# Tuning a minibinder's interface with Rpo6

The target is Rpo6, a DNA-directed RNA polymerase subunit from Thermoprotei: MAPIYKLRSKKLTRYEYARAVAARALQLALGAPPLIDIEELGLRDPVEIAREEVRRGVVPIIIRRRYASGEEELIPLSEAIIEQN

The starting design is a 92-residue minibinder: SNYNVRIKPLDDNPEVTKIMYILLKTAQKMLEEEGRELKISSATAEQTGPGEYTLTLTASNADDFSEEELSEFFGAEVTIEGNKVIVKVRLD

Co-folded model of the target and the binder:
């Protein structure tokens, strides 16, 4: 039985959120400039910077969500609902 | 044992170490936000194919989790074999 929570929500799943953070952290580790003021925030670790950037929805990435039907949904991070916990 | 966690790359590619550090750190932060912990005593990492990377953890409390649950925390495919947690990710 397919989970009922697959109603077309823009809320990121935990899996999608973890993937977004990891993907951005890798970009930062490879030299991409931060999109937030890391000096003001006291952040230096790429994973911590990425978590804050994703939480703020400022990373220009698109989440690709694939349903069991094979249908795909593209969710720009700026339009996603980010779970705080 | 819980004395420390060491990530050991099984090849000379420093990118493997960086990728696996990022995956492990991300999952640890996700777990902490839920008030949970994966009690890891060791970790190894290797490239297991073109664009494929595998992190192998030894965790004393691995049986407190399901593969699906840990997959959500890592954002990657997870297999649990006894006290081993095997995390596979493709980056291409």
């Amino acid at each position: 039985m397919a989970p009922i929570y697959k109603l077309r929500s823009k809320k990121l799943t935990r899996y999608e959120y973890a993937r977004a953070v990891a993907a951005r952290a890798l970009q930062l580790a490879l030299g991409a400039p931060p999109l937030i003021d890391i000096e003001e925030l006291g952040l230096r670790d790429p994973v911590e910077i990425a978590r804050e950037e994703v939480r703020r929805g400022v990373v220009p990435i698109i989440i690709r969500r694939r349903y069991a039907s094979g249908e795909e949904e593209l969710i720009p991070l700026s339009e996603a609902i980010i779970e705080q916990n | 044992s819980n004395y420390n966690v060491r990530i050991k790359p099984l090849d000379d590619n420093p990118e493997v170490t960086k990728i696996m550090y990022i995956l492990l750190k991300t999952a640890q932060k996700m777990l902490e936000e839920e008030g949970r912990e994966l009690k890891i005593s060791s970790a190894t990492a290797e490239q297991t194919g073109p664009g494929e990377y595998t992190l192998t953890l030894t965790a004393s409390n691995a049986d407190d989790f399901s593969e699906e649950e840990l997959s959500e925390f890592f954002g990657a495919e997870v297999t649990i074999e006894g006290n081993k947690v095997i995390v596979k990710v493709r980056l291409d």

The site is mostly helical. Target Ala18, Val21, Ala22, Ala25, Leu26, Ala29, Leu30 and Val47 form a nonpolar surface, bordered by Tyr15, Tyr17 and the charged Arg14, Arg19, Asp45, Glu48 and Arg51. The binder lays its first helix along it, with the second helix near target Arg14.

All structures here, and all gains, losses and neutral effects, are computed rather than measured. Each variant is built on and compared with the template, meaning the best design so far.

## K25G and A76V

Binder Lys25 forms a salt bridge with target Asp45 and rests on Val47, while binder Ala76, in a loop, grazes target Tyr15. The variant is predicted to bind much more weakly and has no reliable pose. Glycine removes the charge and favors helices poorly, which may contribute.

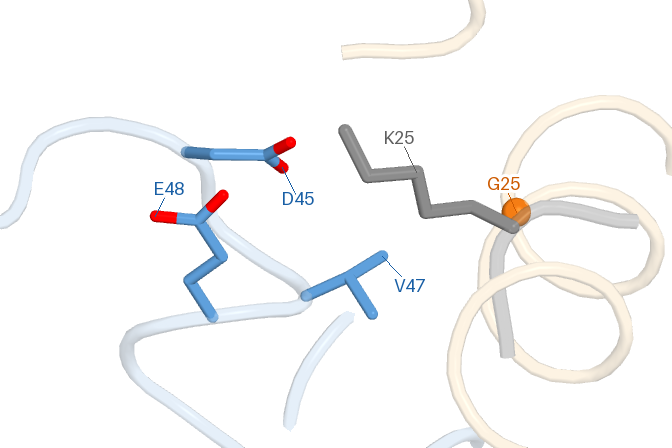
K25G beside target Asp45, Val47 and Glu48, with the old side chain gray, the new one orange and target residues blue. Each close-up shows one of several predicted models, with close polar atoms joined by dashes; the text counts only contacts that most of the models share.

## E72R and F74L

In the binder's second helix, Glu72 lies against target Arg14 and Phe74 brushes target Ala18. These substitutions are predicted to be very harmful. The complex cannot be modelled with confidence, but an arginine next to target Arg14 could be repelled.

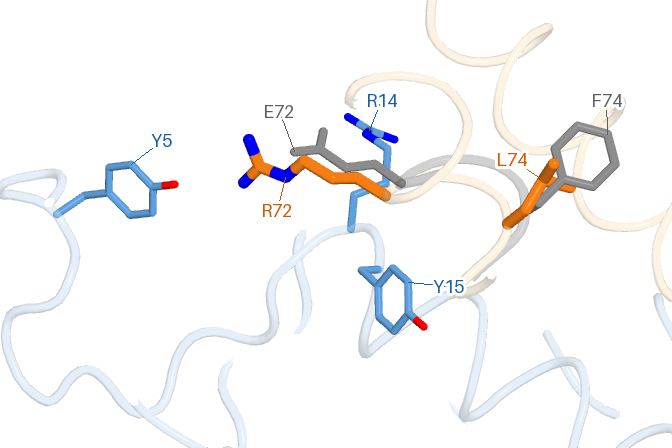
E72R and F74L overlaid on the template's pose, with target Tyr5, Arg14 and Tyr15.

## F74R and A76L

Binder Phe74 and Ala76 only skim target Ala18 and Tyr15, respectively. Predicted binding is far weaker, with no dependable placement. Such light contacts do not explain the loss; Phe74 may support the binder's own fold.

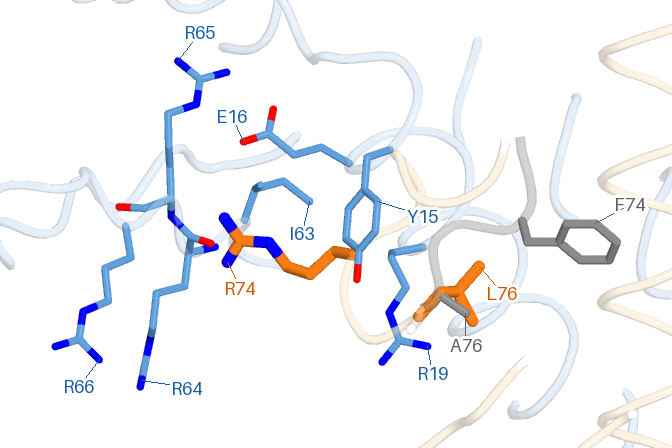
F74R and A76L overlaid on the template's pose, near target Tyr15, Glu16 and Arg19.

## I19V and E34F

Binder Ile19 packs against target Leu26, and binder Glu34 pairs with target Arg14. The combination is predicted to be deleterious, and its pose is uncertain. Valine offers less nonpolar surface and phenylalanine cannot form the salt bridge, so either could be responsible.

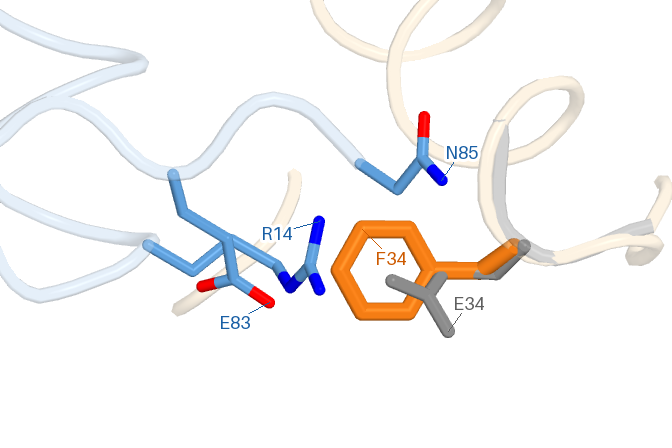
E34F overlaid on the template's pose, with target Arg14, Glu83 and Asn85.

## I22L and F73I

Binder Ile22 nestles among target Ala22, Ala25 and Leu26, while binder Phe73 leans on target Arg14. Although both positions stay hydrophobic, the variant is predicted to bind far more weakly. No convincing pose emerges. Side-chain shape may matter here as well as hydrophobicity.

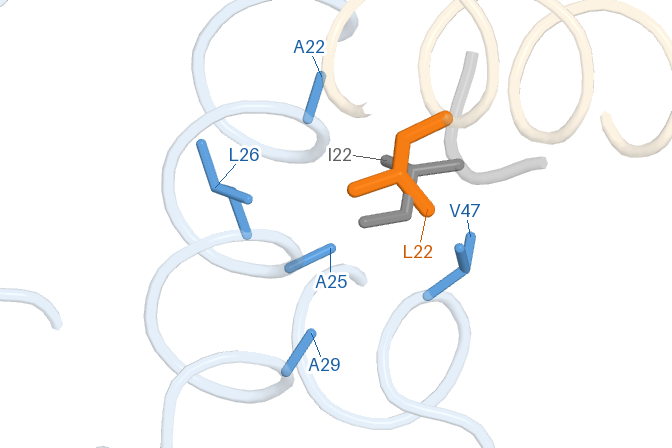
I22L with target Ala22, Ala25, Leu26, Ala29 and Val47.

## E33I and E34M

Binder Glu33 and Glu34 form salt bridges with target Arg51 and Arg14, respectively. Replacing both is predicted to be harmful and leaves the docking unresolved. A plausible cause is that neither arginine now finds an acidic partner at this end of the helix.

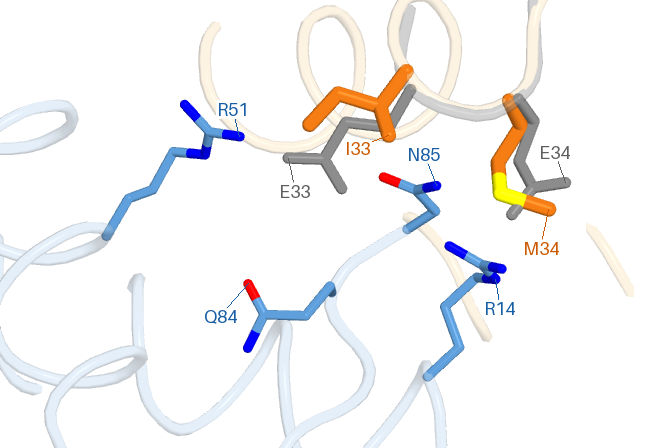
E33I and E34M overlaid on the template's pose, with target Arg14 and Arg51.

## E33A and E72L

Binder Glu33 pairs with target Arg51, and binder Glu72 sits against target Arg14. The prediction is strongly deleterious, with no trustworthy pose. Both substitutions remove negative charge near an arginine, probably spoiling the electrostatic match.

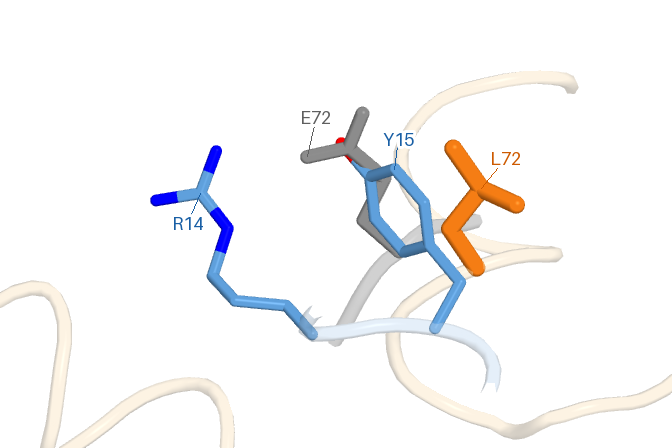
E72L with target Arg14 and Tyr15.

## L23I, T26F and E33S

Binder Leu23 grazes target Ala22, binder Thr26 packs against target Ala18 and Val21, and binder Glu33 pairs with target Arg51. This variant is predicted to bind more weakly and cannot be placed reliably. Phenylalanine may crowd a spot that fits threonine, while serine gives up the charge pair.

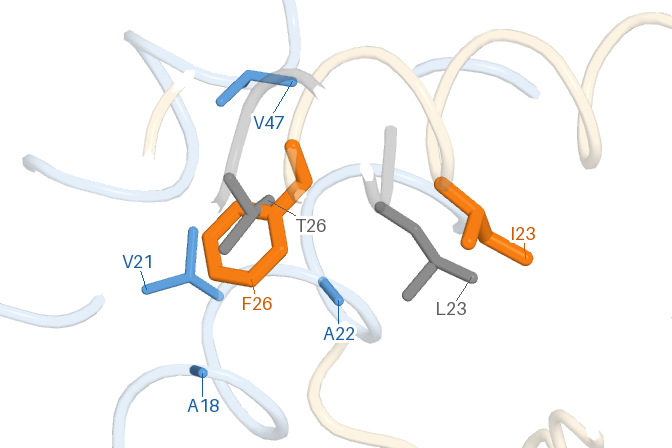
T26F and L23I with target Ala18, Val21, Ala22 and Val47.

## L23Y and K29H

Binder Leu23 has only a glancing contact with target Ala22. Binder Lys29 forms a salt bridge with target Glu48 but also lies against the like-charged Arg51. The pair is predicted to bind much more tightly and becomes the template.

Binder Tyr23 now packs against target Ala22. Binder His29 gives up the salt bridge but hydrogen-bonds to target Arg51 while still resting on it, and binder Met30 gains contact with target Arg14. A mostly uncharged histidine likely relieves repulsion, and the tyrosine may fill space above the small alanine. Their contributions cannot be separated.

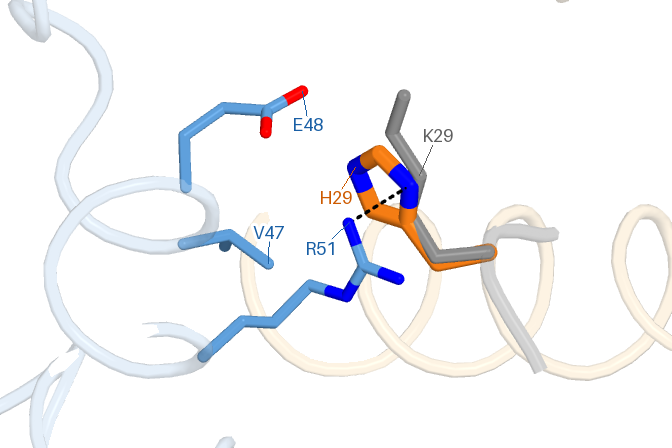
K29H with target Val47, Glu48 and Arg51.

## Y23R and F74E

Binder Tyr23 covers target Ala22, and binder Phe74 lightly touches target Ala18. Exchanging these rings for charges is predicted to be highly deleterious. The pose is unreliable, perhaps because charged groups are costly to bury against nonpolar surface.

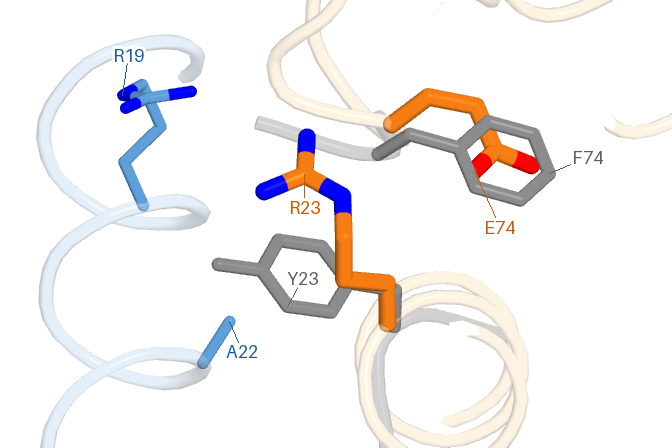
Y23R and F74E with target Arg19 and Ala22.

## I19L and A76F

In this template, binder Ile19 just reaches target Leu26, and binder Ala76 just reaches target Tyr15. The variant is predicted to bind much more weakly.

Binder Leu19 packs against target Leu26, binder Phe76 against target Arg19, and binder Glu72 and Phe73 against target Arg14. Binder His29, however, shifts its packing from target Arg51 to Val47. That shift may be costly; added contacts alone do not make a better design.

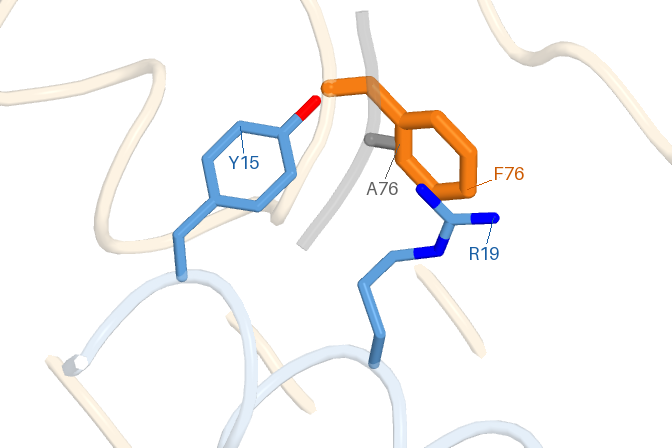
A76F with target Tyr15 and Arg19.

## E15R, Y21D and E34M

Binder Glu15 and Tyr21 brush target Leu30 and Asp45, respectively, and binder Glu34 pairs with target Arg14. Together the substitutions are predicted to be very harmful.

Binder Arg15 still only skims target Leu30, binder Asp21 has no stable contact, and binder Met34 merely grazes target Tyr15. The lost salt bridge is a likely cost, and target Asp45 may repel the new aspartate.

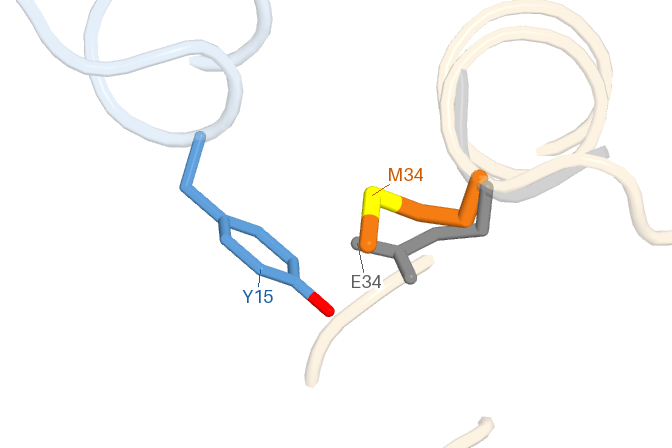
E34M near target Tyr15, with the template overlaid on the variant's pose.

## H29Y, E33Y and L91W

Binder His29 hydrogen-bonds to target Arg51, binder Glu33 forms a salt bridge with it, and binder Leu91 rests on target Leu26. Predicted binding becomes far weaker.

Binder Tyr29 packs against target Val47, Glu48 and Arg51 and hydrogen-bonds to Glu48. Binder Tyr33 meets target Asn85, and binder Trp91 covers target Ala23 and Leu26. The extra packing apparently cannot make up for losing the polar interactions with target Arg51.

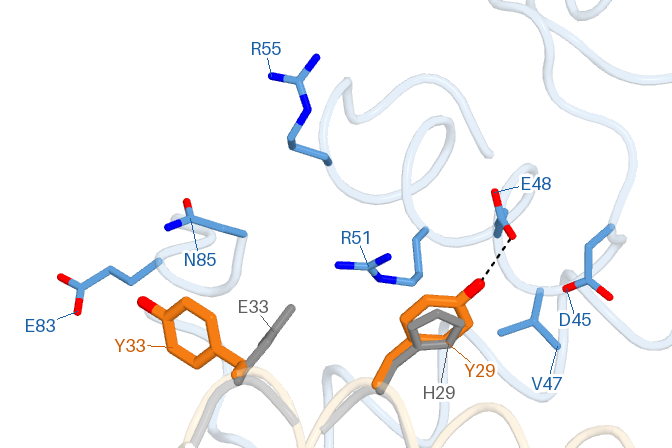
H29Y and E33Y with target Val47, Glu48, Arg51 and Asn85.

## Y21F, I22G and E33Q

Binder Tyr21 grazes target Asp45, binder Ile22 contacts target Ala22, Ala25, Leu26 and Val47, and binder Glu33 pairs with target Arg51. The set is predicted to be strongly deleterious, with no settled pose. Glycine probably hollows out the interface, while the other substitutions remove a hydroxyl and a charge.

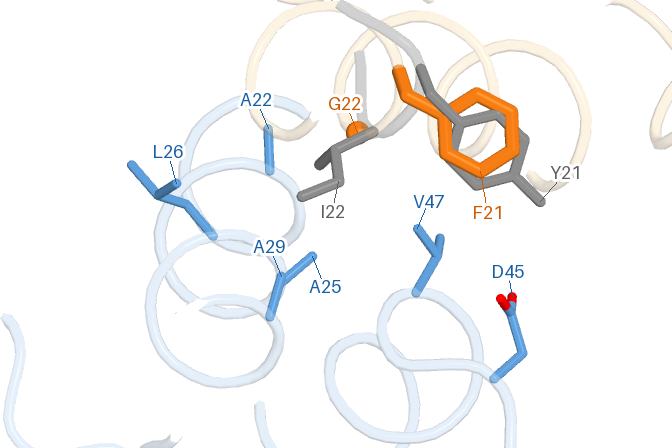
I22G and Y21F with target Ala22, Ala25, Leu26, Asp45 and Val47.

## T26V and E33D

Binder Thr26 sits against target Ala18 and Val21, and binder Glu33 forms its salt bridge with target Arg51. This variant is predicted to be beneficial and takes over as the template.

Binder Val26 packs against target Ala18 and Ala22, and binder Asp33 preserves the salt bridge. Valine is about threonine's size but has a methyl in place of the hydroxyl, which should suit these alanines. Unlike the earlier replacements at binder position 33, aspartate keeps the charge. Either substitution could supply the gain.

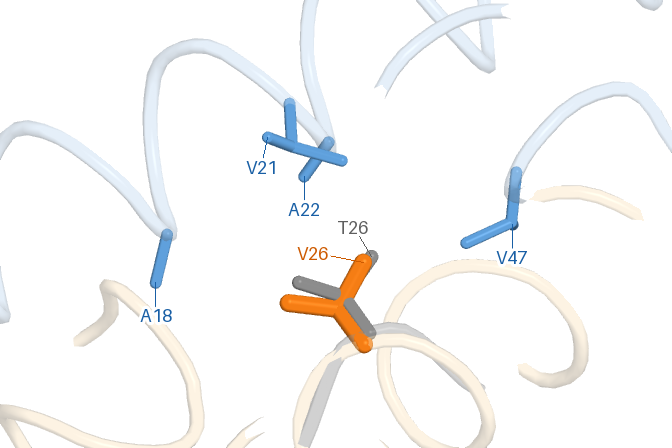
T26V with target Ala18, Val21, Ala22 and Val47.

## M30L and A76V

Binder Met30 spans target Arg14, Tyr17 and Ala18, while binder Ala76 skims target Tyr15. The changes are predicted to be harmful.

Binder Leu30 keeps target Tyr17 and Ala18 but loses Arg14, and binder Val76 only brushes target Tyr15 and Arg19. Methionine's longer, flexible chain may fit better, though the valine could share the blame.

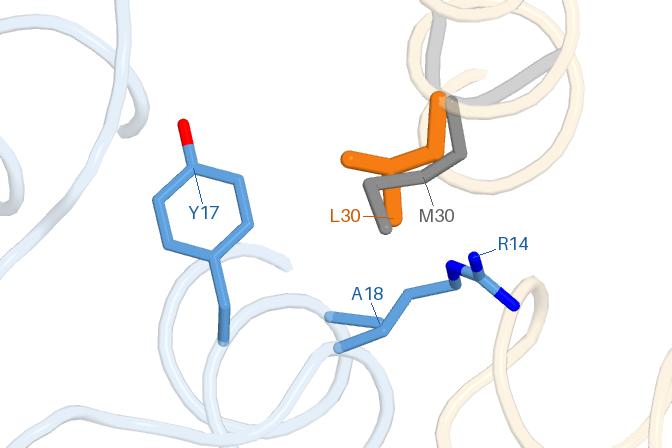
M30L with target Arg14, Tyr17 and Ala18.

## K18F and I19W

Binder Lys18 lies across target Ala29 and Leu30, and binder Ile19 against target Leu26. The aromatic pair is predicted to bind more weakly.

Binder Phe18 retains only target Ala29. Binder Trp19 packs on target Leu26, but binder Ile22 loses that contact, while binder His29 picks up target Glu48. The bulky rings may nudge the helix out of its close fit.

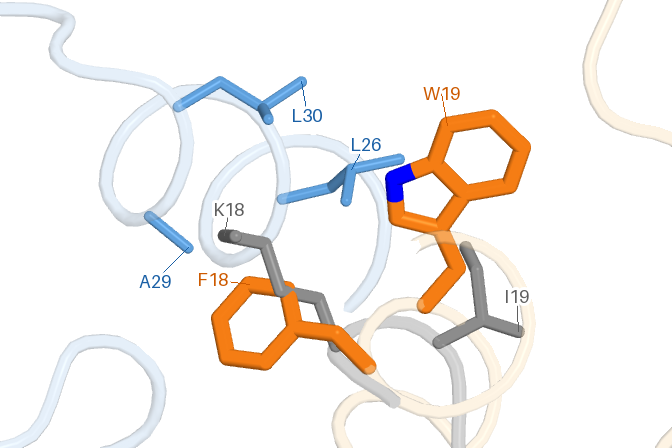
K18F and I19W with target Leu26, Ala29 and Leu30.

## K18L, R90D and D92N

Binder Lys18 rests on target Ala29 and Leu30. Binder Arg90, in a strand, grazes target Arg19, and binder Asp92 has no lasting target contact. The substitutions are predicted to be helpful and are carried forward.

Binder Leu18 packs against target Leu26 as well as Ala29 and Leu30. Binder Asp90 makes a backbone hydrogen bond to target Arg19, while binder Asn92 still has no steady partner. Leucine plausibly suits the nonpolar patch, and reversing the charge near target Arg19 may ease repulsion, but neither effect is isolated.

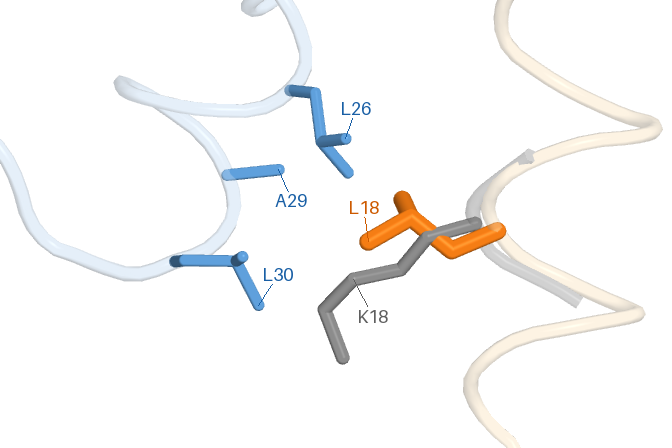
K18L with target Leu26, Ala29 and Leu30.

## The resulting design

The best design overall carries K18L, L23Y, T26V, K29H, E33D, R90D and D92N: SNYNVRIKPLDDNPEVTLIMYIYLKVAQHMLEDEGRELKISSATAEQTGPGEYTLTLTASNADDFSEEELSEFFGAEVTIEGNKVIVKVDLN

It is predicted to bind much more tightly than the starting design, with a confidently modelled interface.

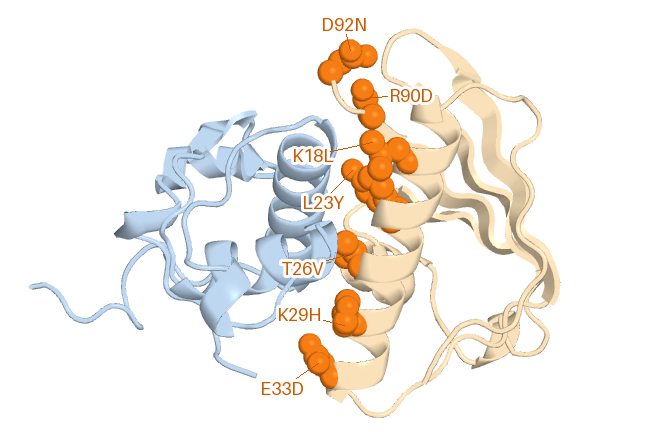
The final complex, with the target pale blue, the binder pale orange and side chains that differ from the start as orange spheres.

## What Rpo6 wants from a binder

The predictions favor a helix with a closely fitted nonpolar face. Binder Leu18, Ile19 and Ile22, joined by Leu91, gather around target Leu26. Binder Tyr23 covers target Ala22, the compact binder Val26 meets target Ala18 and Ala22, and the flexible binder Met30 reaches target Arg14 and Tyr17.

At the edges, they favor partners for the target's charges. Binder position 33 suits an acid facing target Arg51, with binder His29 hydrogen-bonding alongside. Binder Glu34 and Glu72 pair with target Arg14, and binder Asp90 sits by target Arg19. On the other side, binder Tyr21 hydrogen-bonds to target Asp45 and binder Lys25 rests on target Val47.

The predictions disfavor removing those acids, adding positive charge near the target's arginines, putting glycine in the binder's first helix, and placing bulky rings at binder positions 18, 19 or 26. Variants that replace binder Phe74 or enlarge binder Ala76 also fare poorly. Because every variant combines substitutions, these preferences are inferences about individual positions.